# Side-chain replacements in a minibinder against a Gimesia phospholipase C/D domain-containing protein

The surface covered by the binder on this Gimesia phospholipase C/D domain-containing protein consisted mainly of strands, with hydrophobic side chains set among charged ones and a helix at one edge. The binder was a helical protein of 71 residues that met this surface chiefly through its second and third helices.

Target sequence: MDELSEWQECQIDPSRGMEVPAVHDNYVTALSIDLEQGTLILNTLYQEMNQREEQTDLRFFGVLAHHFNDIMAPSILFDVEYNTFQTLLNEWEWLFLKRKKHGWPLRSYETIPELENVLKERDLKAYRVRGICGLDGFVIAEKVEYRTQAIH

Starting binder sequence: MEELKKLFRSRAFRSELRDAFKEIRREFLKYVEEQQEKEGDAKELRKLYEDLNKAPLKISYIVKQIAKMPD

The predicted pose of the binder on its target:
Amino acid sequence: MDELSEWQECQIDPSRGMEVPAVHDNYVTALSIDLEQGTLILNTLYQEMNQREEQTDLRFFGVLAHHFNDIMAPSILFDVEYNTFQTLLNEWEWLFLKRKKHGWPLRSYETIPELENVLKERDLKAYRVRGICGLDGFVIAEKVEYRTQAIH
Amino acid sequence: MEELKKLFRSRAFRSELRDAFKEIRREFLKYVEEQQEKEGDAKELRKLYEDLNKAPLKISYIVKQIAKMPD
């Protein structure tokens, strides 16, 4: 029997946010981006003194855009959660306005409210990846899946 | 000191702490959104919301650093 769980889609609860298995305090051990396939993978590791290690992988599909600060070791997660686009765009307004001139994340908008509407119309979701240190940012994508494996 | 390390090394405690921070943040965001709808402006509340987003990250980092200290 395979110890690695099957990929499961992370469910979004409008009142409580996204259901993700325990990634709190996990080290980010790898970040992989396939621009042509539109996939992004975060590999994370629960590693605490005198405790069994546990790997949790997150795989984003249909990635329109991503942004991460401080990609480095160590990178430690607080959580990964769903944000409304209103929440995301309000927090990161300066970034979207700064990069608009380069066509990021897409070209068909003039104002932040317009961008919000376009992103919603495309059935995209905002995934906030919160770091307690190191890697911190967000992914705009269609969905995210997870899998968990205990390491002996 | 030893009891503090034991508490902070508990995965259950750290999960409960994270969940509490997330719940507080979610409830405050609802309040910010209600104020925006009611008054058309919630600028000062949004500043507090930003602090509420950041403070739990710092606390969680400190908790993890203490949990990592040798006995």

All structures and binding outcomes here were computed, and none rests on an affinity measurement. Each candidate was made from, and compared with, the best design up to that point, termed the reference.

## The hydrophobic patch and the helical edge

The first candidate carried p.Glu33Gln + p.Leu57Ala. Binder Glu33, in helix 2, had only grazed target Gln86 and Thr87, whereas Leu57, in helix 3, had rested on target Phe78 and Ile132. Predicted binding was essentially unchanged. Gln33 found no lasting partner and Ala57 merely brushed target Gly131 and Ile132, suggesting that the leucine's bulk was dispensable in this pairing.

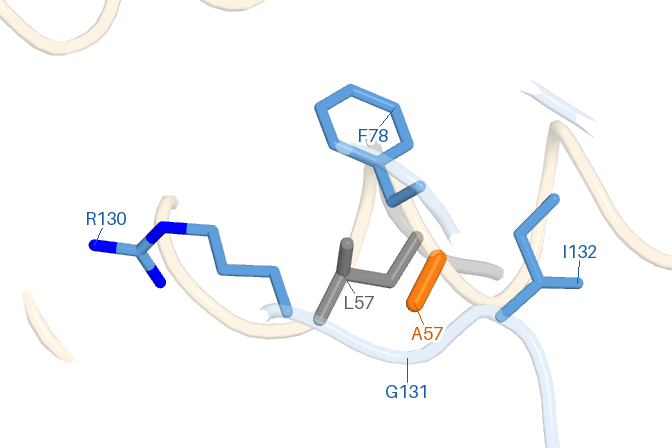
Binder p.Leu57Ala, with the old side chain in gray, the new one in orange, and target Phe78, Gly131 and Ile132 in blue. Each close-up shows one of several predicted models, with close polar atoms joined by dashes; some don't hold up in repeat predictions, and the text doesn't count them.

In p.Arg46Trp, the replaced helix 3 arginine had made only glancing contact with target Gln86 and Asn90. This candidate ranked better and became the reference. Trp46 lay against both residues and Thr87, which binder Tyr49 now also touched. The broad, rigid ring probably covered the target helix more effectively than a flexible arginine.

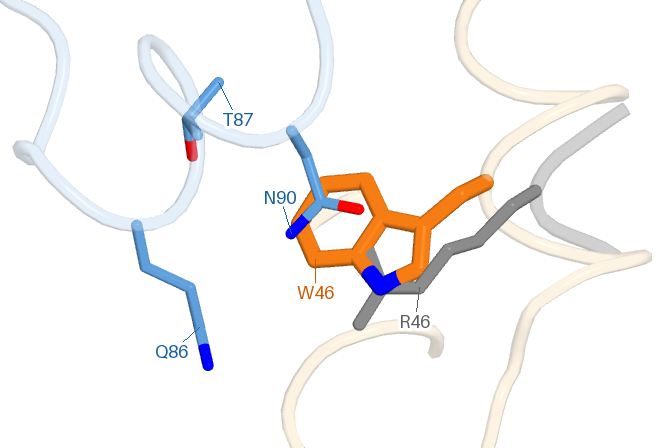
Binder p.Arg46Trp beside target Gln86, Thr87 and Asn90.

The replacement p.Leu29Glu altered a helix 2 residue that had scarcely reached target Thr87. Computed binding stayed about level. Glu29 hydrogen-bonded to Thr87, and binder Glu33 to target Thr84, but such bonds may have done little more than replace those to water.

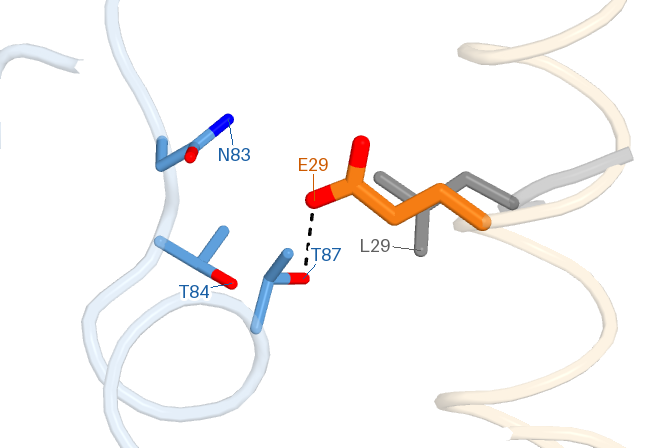
Binder p.Leu29Glu near target Asn83, Thr84 and Thr87.

## Helix 2 and the acidic strand residues

Two helix 2 arginines were exchanged in p.Arg11Met + p.Arg18Leu. Arg11 had lain against target Tyr46 and formed a salt bridge with Glu54, while Arg18 had covered target His24 and Phe78. Predicted binding was greatly reduced, and the binder could not be placed reliably. Removing positive charge from an acidic neighborhood was a plausible cause, although neither replacement was isolated.

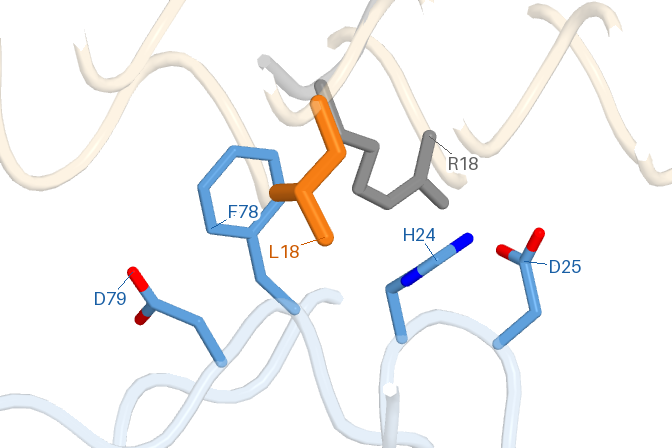
Binder p.Arg18Leu laid onto the earlier design's pose, with target His24, Asp25, Phe78 and Asp79.

The next candidate, p.Arg18Tyr + p.Tyr61His, changed the arginine over target His24 and Phe78 together with the helix 3 tyrosine over target Ile132 and Cys133. It ranked far worse. Tyr18 kept the arginine's partners, but His61 hardly reached Ile132, and binder Leu57 lost that residue. The contacts suggested a loosened hydrophobic patch, without establishing which replacement was responsible.

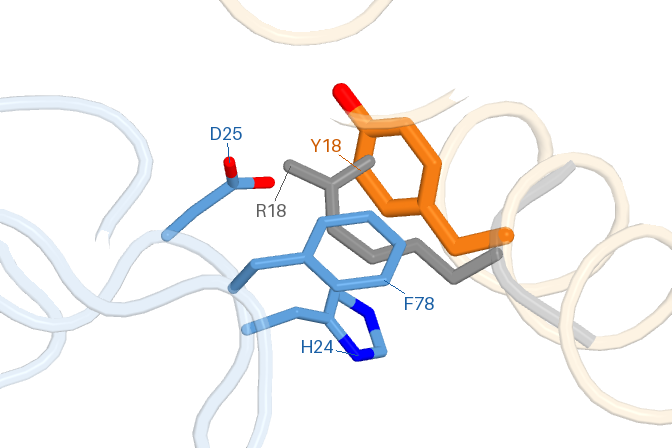
Binder p.Arg18Tyr with target His24, Asp25 and Phe78.

With p.Arg18Pro, the arginine facing target His24 and Phe78 was replaced alone. Computed binding went down sharply. Proline still touched both residues, but binder Phe21 came away from target Phe78. Because proline lacks the backbone hydrogen needed for helical hydrogen bonding, it probably distorted helix 2.

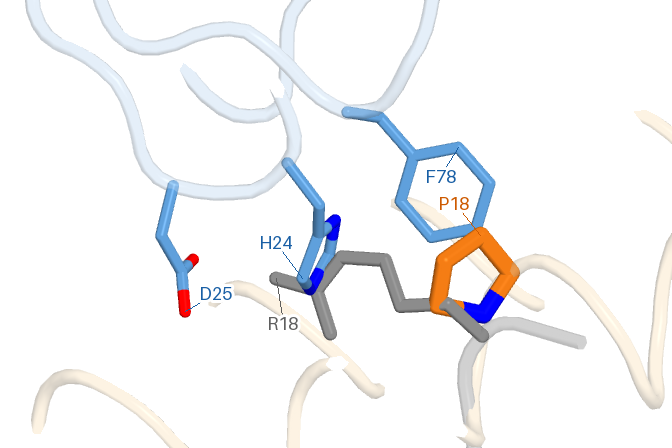
Binder p.Arg18Pro facing target His24, Asp25 and Phe78.

The replacement p.Arg11Lys altered the binder's partner for target Tyr46 and Glu54. The candidate ranked about level with the reference. Lys11 only skimmed target Tyr46 and Gln51 and lacked the Glu54 salt bridge, while binder Lys22 gained one with target Glu81. Retaining a positive charge may have mattered more than the exact contacts.

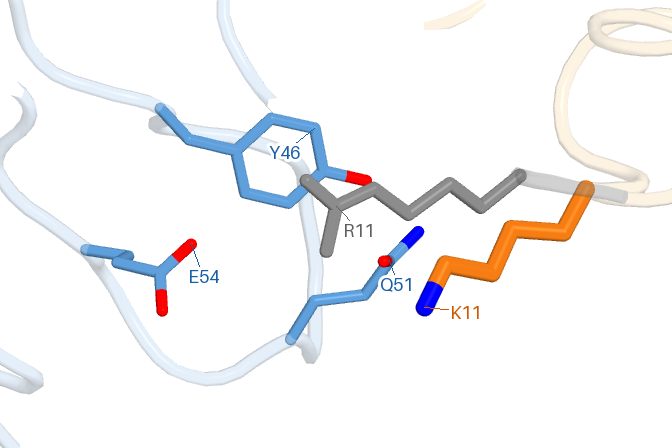
Binder p.Arg11Lys beside target Tyr46, Gln51 and Glu54.

In p.Arg11Tyr + p.Arg25Lys, the arginine at target Tyr46 and Glu54 was changed along with Arg25, which had bridged to target Asp79 and Glu81 while lying against the like-charged Arg130. The pair was predicted to weaken binding greatly. No dependable pose emerged, so contacts could not apportion the loss.

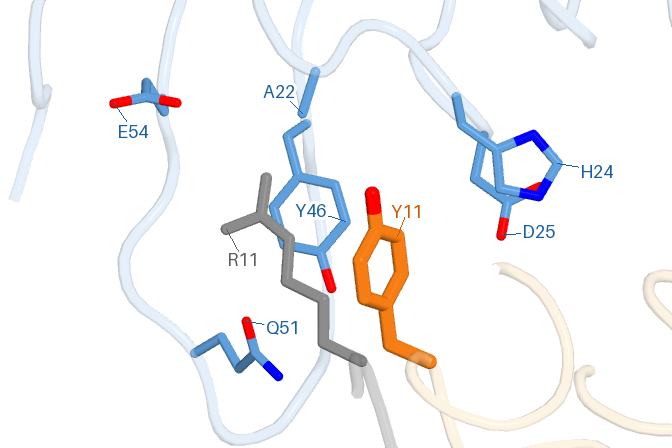
Binder p.Arg11Tyr among target His24, Tyr46 and Glu54.

The candidate p.Arg11Ala + p.Lys22Leu replaced the same Arg11 and a lysine that had lightly touched target Phe78, Asp79 and Glu81. It was far inferior by the score, and its placement was uncertain. Both replacements removed positive charge, possibly lessening attraction to the acidic surface.

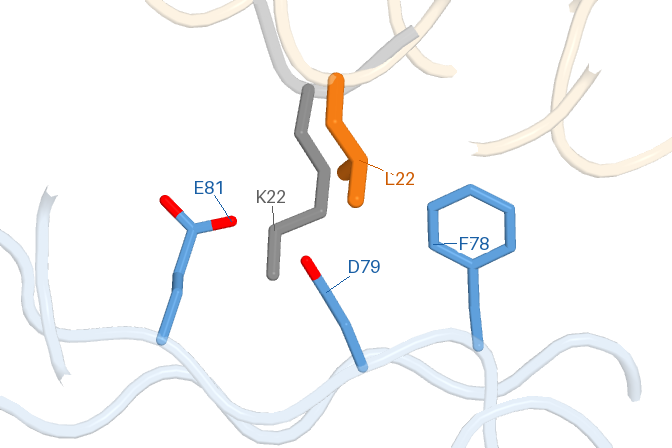
Binder p.Lys22Leu near target Phe78, Asp79 and Glu81.

Further along helix 2, p.Arg26Tyr replaced a residue that had leaned on target Arg16 and hydrogen-bonded to its backbone. Predicted binding showed little change. Tyr26 contacted target Arg16 and Gly17 and hydrogen-bonded to Glu81. Losses elsewhere, including binder Phe21 against target Phe78 and binder Arg25's salt bridge to target Asp79, may have offset these gains.

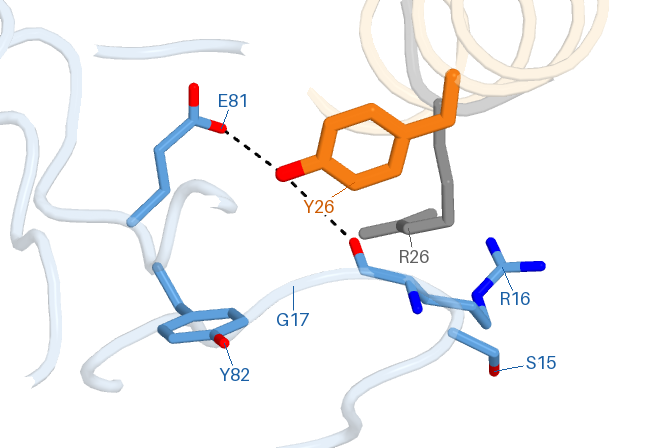
Binder p.Arg26Tyr with target Arg16, Gly17 and Glu81.

## Target Phe78 and the ends of the site

Helix 3 received p.Trp46Leu + p.Ser60Tyr. Trp46 had covered target Gln86, Thr87 and Asn90, and Ser60 had sat against target Phe78 and Ile132. Computed binding fell steeply. Leu46 retained only Asn90. Tyr60 additionally reached target His24, but binder Pro56 lost Phe78, and binder Leu57 and Lys64 lost Ile132. Crowding by tyrosine, reduced coverage by leucine, or both could have been responsible.

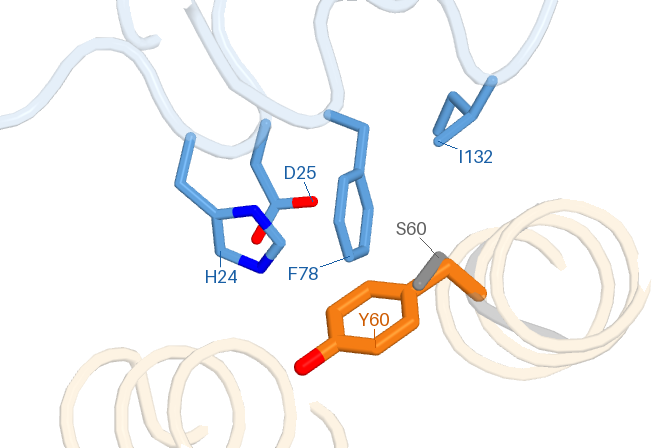
Binder p.Ser60Tyr against target His24, Phe78 and Ile132.

The single replacement p.Arg11Trp put an aromatic ring where arginine had engaged target Tyr46 and Glu54. It ranked far worse and yielded no trustworthy pose. Given the tolerance of lysine, a large neutral ring appeared to be a poor substitute for a flexible cation.

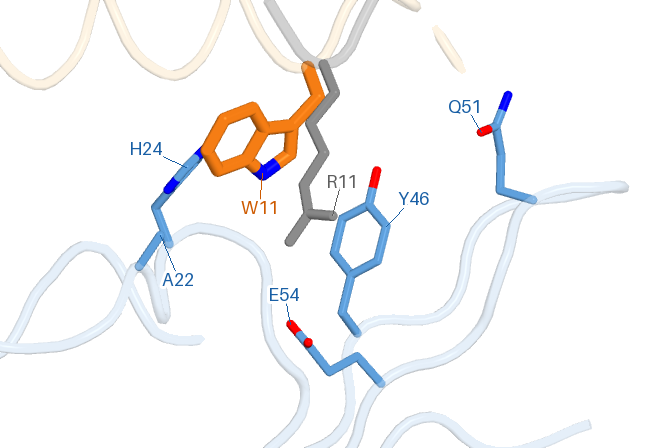
Binder p.Arg11Trp near target Tyr46, Gln51 and Glu54.

Next, p.Arg18Tyr was made alone, at the position overlying target His24 and Phe78. Predicted binding was improved, and the candidate became the reference, carrying Tyr18 and Trp46. The tyrosine preserved both contacts and added packing and a hydrogen bond to target Asp79, so a ring with a polar tip seemed to suit this mixed surface. This also implicated p.Tyr61His in the earlier paired loss.

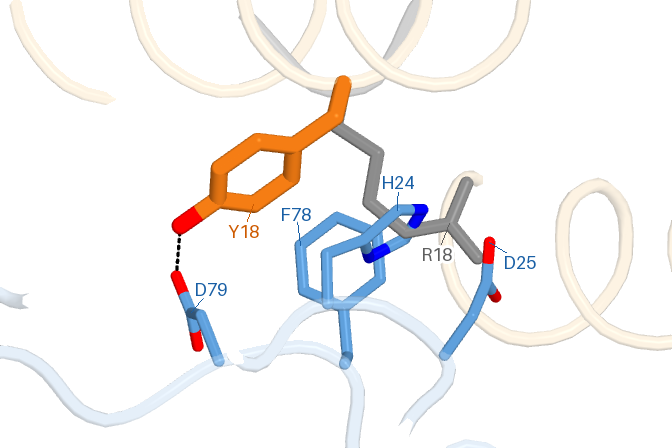
Binder p.Arg18Tyr with target His24, Asp25, Phe78 and Asp79.

The replacement p.Arg11Glu reversed the charge of the residue that had met target Tyr46 and Glu54. It was predicted to weaken binding severely, and the model settled on no reliable arrangement. Repulsion from Glu54 was a likely contributor, consistent with a preference for positive charge here.

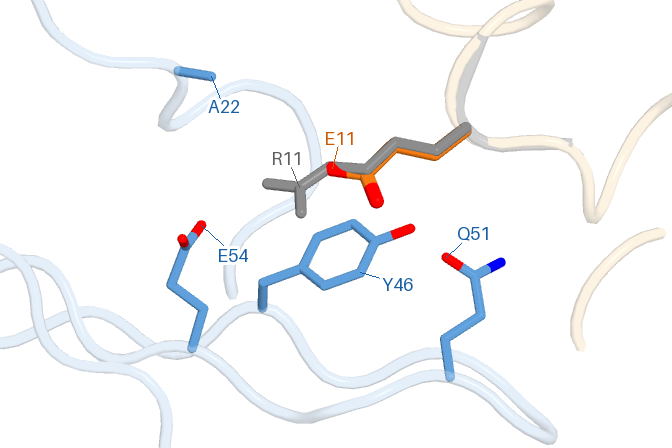
Binder p.Arg11Glu laid onto the earlier design's pose, with target Tyr46, Gln51 and Glu54.

In p.Trp46Tyr, the outgoing tryptophan had spanned target Gln86, Thr87 and Asn90, hydrogen-bonding to the last. The two designs were comparable by the score, and Trp46 was retained. Tyr46 hydrogen-bonded to Gln86 and rested on Asn90, suggesting that either aromatic side chain could serve.

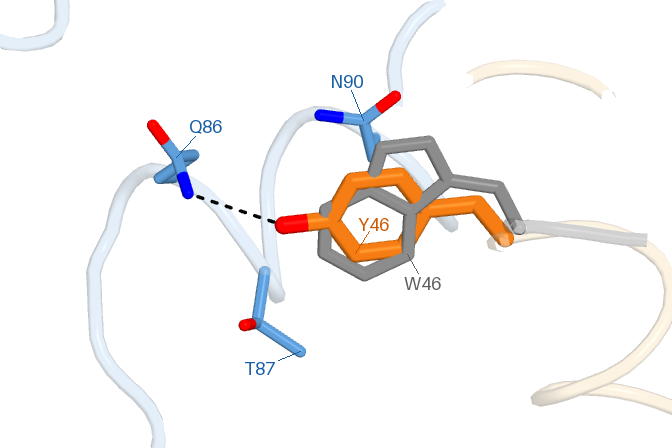
Binder p.Trp46Tyr beside target Gln86, Thr87 and Asn90.

## The strand face around target Ile132 and Arg130

The candidate p.Pro56Val + p.Lys64Leu altered helix 3. Pro56 had touched target Phe78. Lys64 had lain against target Tyr27 and Ile76, with a hydrogen bond to the Asp25 backbone and a salt bridge to Glu48. Computed binding went up, and both replacements entered the reference. Val56 stayed on Phe78, while Leu64 settled against target Asp25, Ile76 and Ile132. A more regular helix without proline, better hydrophobic packing, or both may have helped.

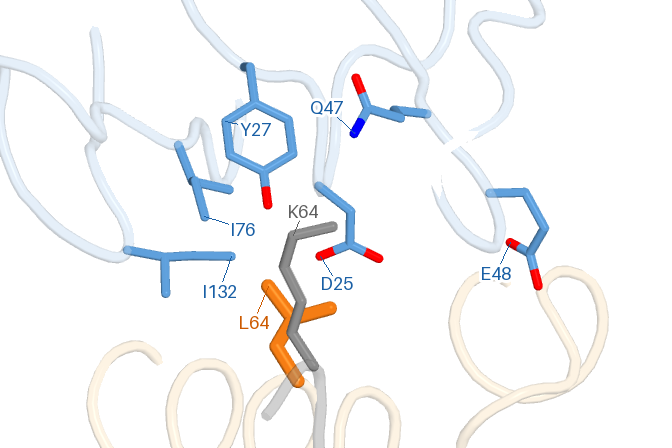
Binder p.Lys64Leu among target Asp25, Tyr27, Glu48, Ile76 and Ile132.

With p.Lys22Gln, a neutral amide replaced the helix 2 lysine then resting on target Phe78 and Asp79. Predicted binding was markedly reduced. The binder shifted, with Gln22 hydrogen-bonding to the backbone of target Gly131 and Ile132, while binder Tyr18 lost target Asp25 and Trp46 lost target Gln86. The lysine's charge may have helped hold the helix in register near Asp79.

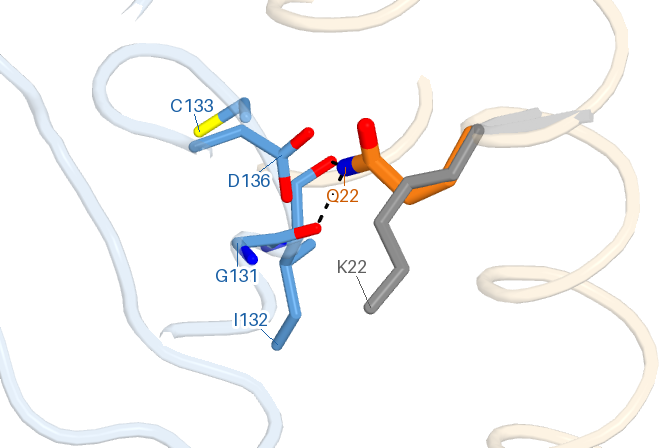
Binder p.Lys22Gln with the old binder laid onto the new pose, near target Gly131, Ile132 and Cys133.

Both contacting helices changed in p.Arg25Glu + p.Asn53Arg. Arg25 had formed salt bridges with target Asp79 and Glu81 close to the positive Arg130, which binder Asn53 had touched. The candidate was superior by the score and became the reference. Glu25 now paired with target Arg130, Arg53 with target Glu81, and binder Lys22 with target Asp79. The charges probably matched better overall, although Glu25 lay near target Glu81 and Arg53 near target Arg128 and Arg130. Neither replacement could be credited alone.

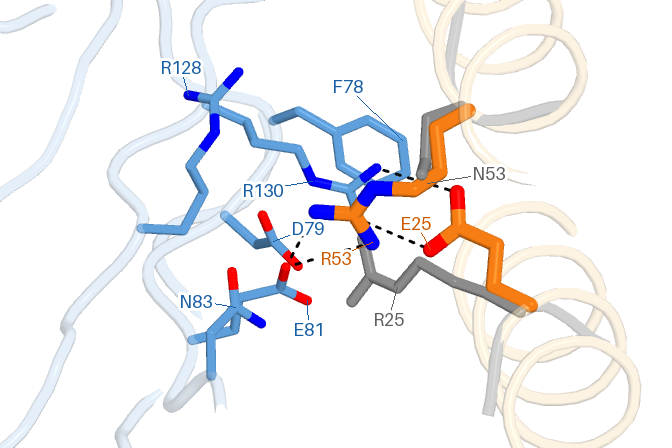
Binder p.Arg25Glu + p.Asn53Arg with target Asp79, Glu81, Arg128 and Arg130.

## The whole interface

This last reference was the best design overall, combining p.Arg18Tyr + p.Arg25Glu + p.Arg46Trp + p.Asn53Arg + p.Pro56Val + p.Lys64Leu. It ranked far better than the start, and its interface was predicted with confidence.

Final binder sequence: MEELKKLFRSRAFRSELYDAFKEIEREFLKYVEEQQEKEGDAKELWKLYEDLRKAVLKISYIVLQIAKMPD

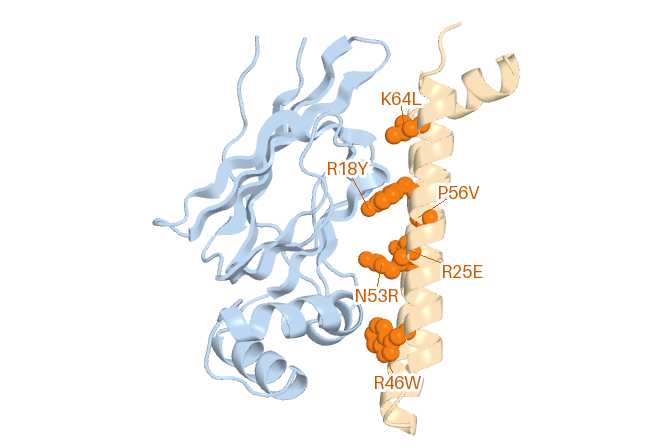
The final complex, with the target pale blue, the binder pale orange, and side chains differing from the start as orange spheres.

The predictions favored a binder that covered target Phe78, Ile76 and Ile132 and matched the surrounding charges. Binder Tyr18, Phe21, Val56 and Leu57 gathered around Phe78, with a small Ser60 beside them, while Tyr61 and Leu64 covered Ile132. Tryptophan or tyrosine at binder position 46 suited the target helix. Positive side chains were favored at binder position 11, near target Glu54, and position 22, near target Asp79 and Glu81, as was the binder's Glu25 and Arg53 pair opposite target Arg130 and Glu81. Binder Arg14, never varied, bridged to target Asp25 and Glu48.

The predictions disfavored losing the positive charge at binder position 11 or 22, proline at 18, histidine at 61, and leucine at 46 combined with tyrosine at 60. New contacts from binder positions 26 and 29 brought no clear predicted benefit.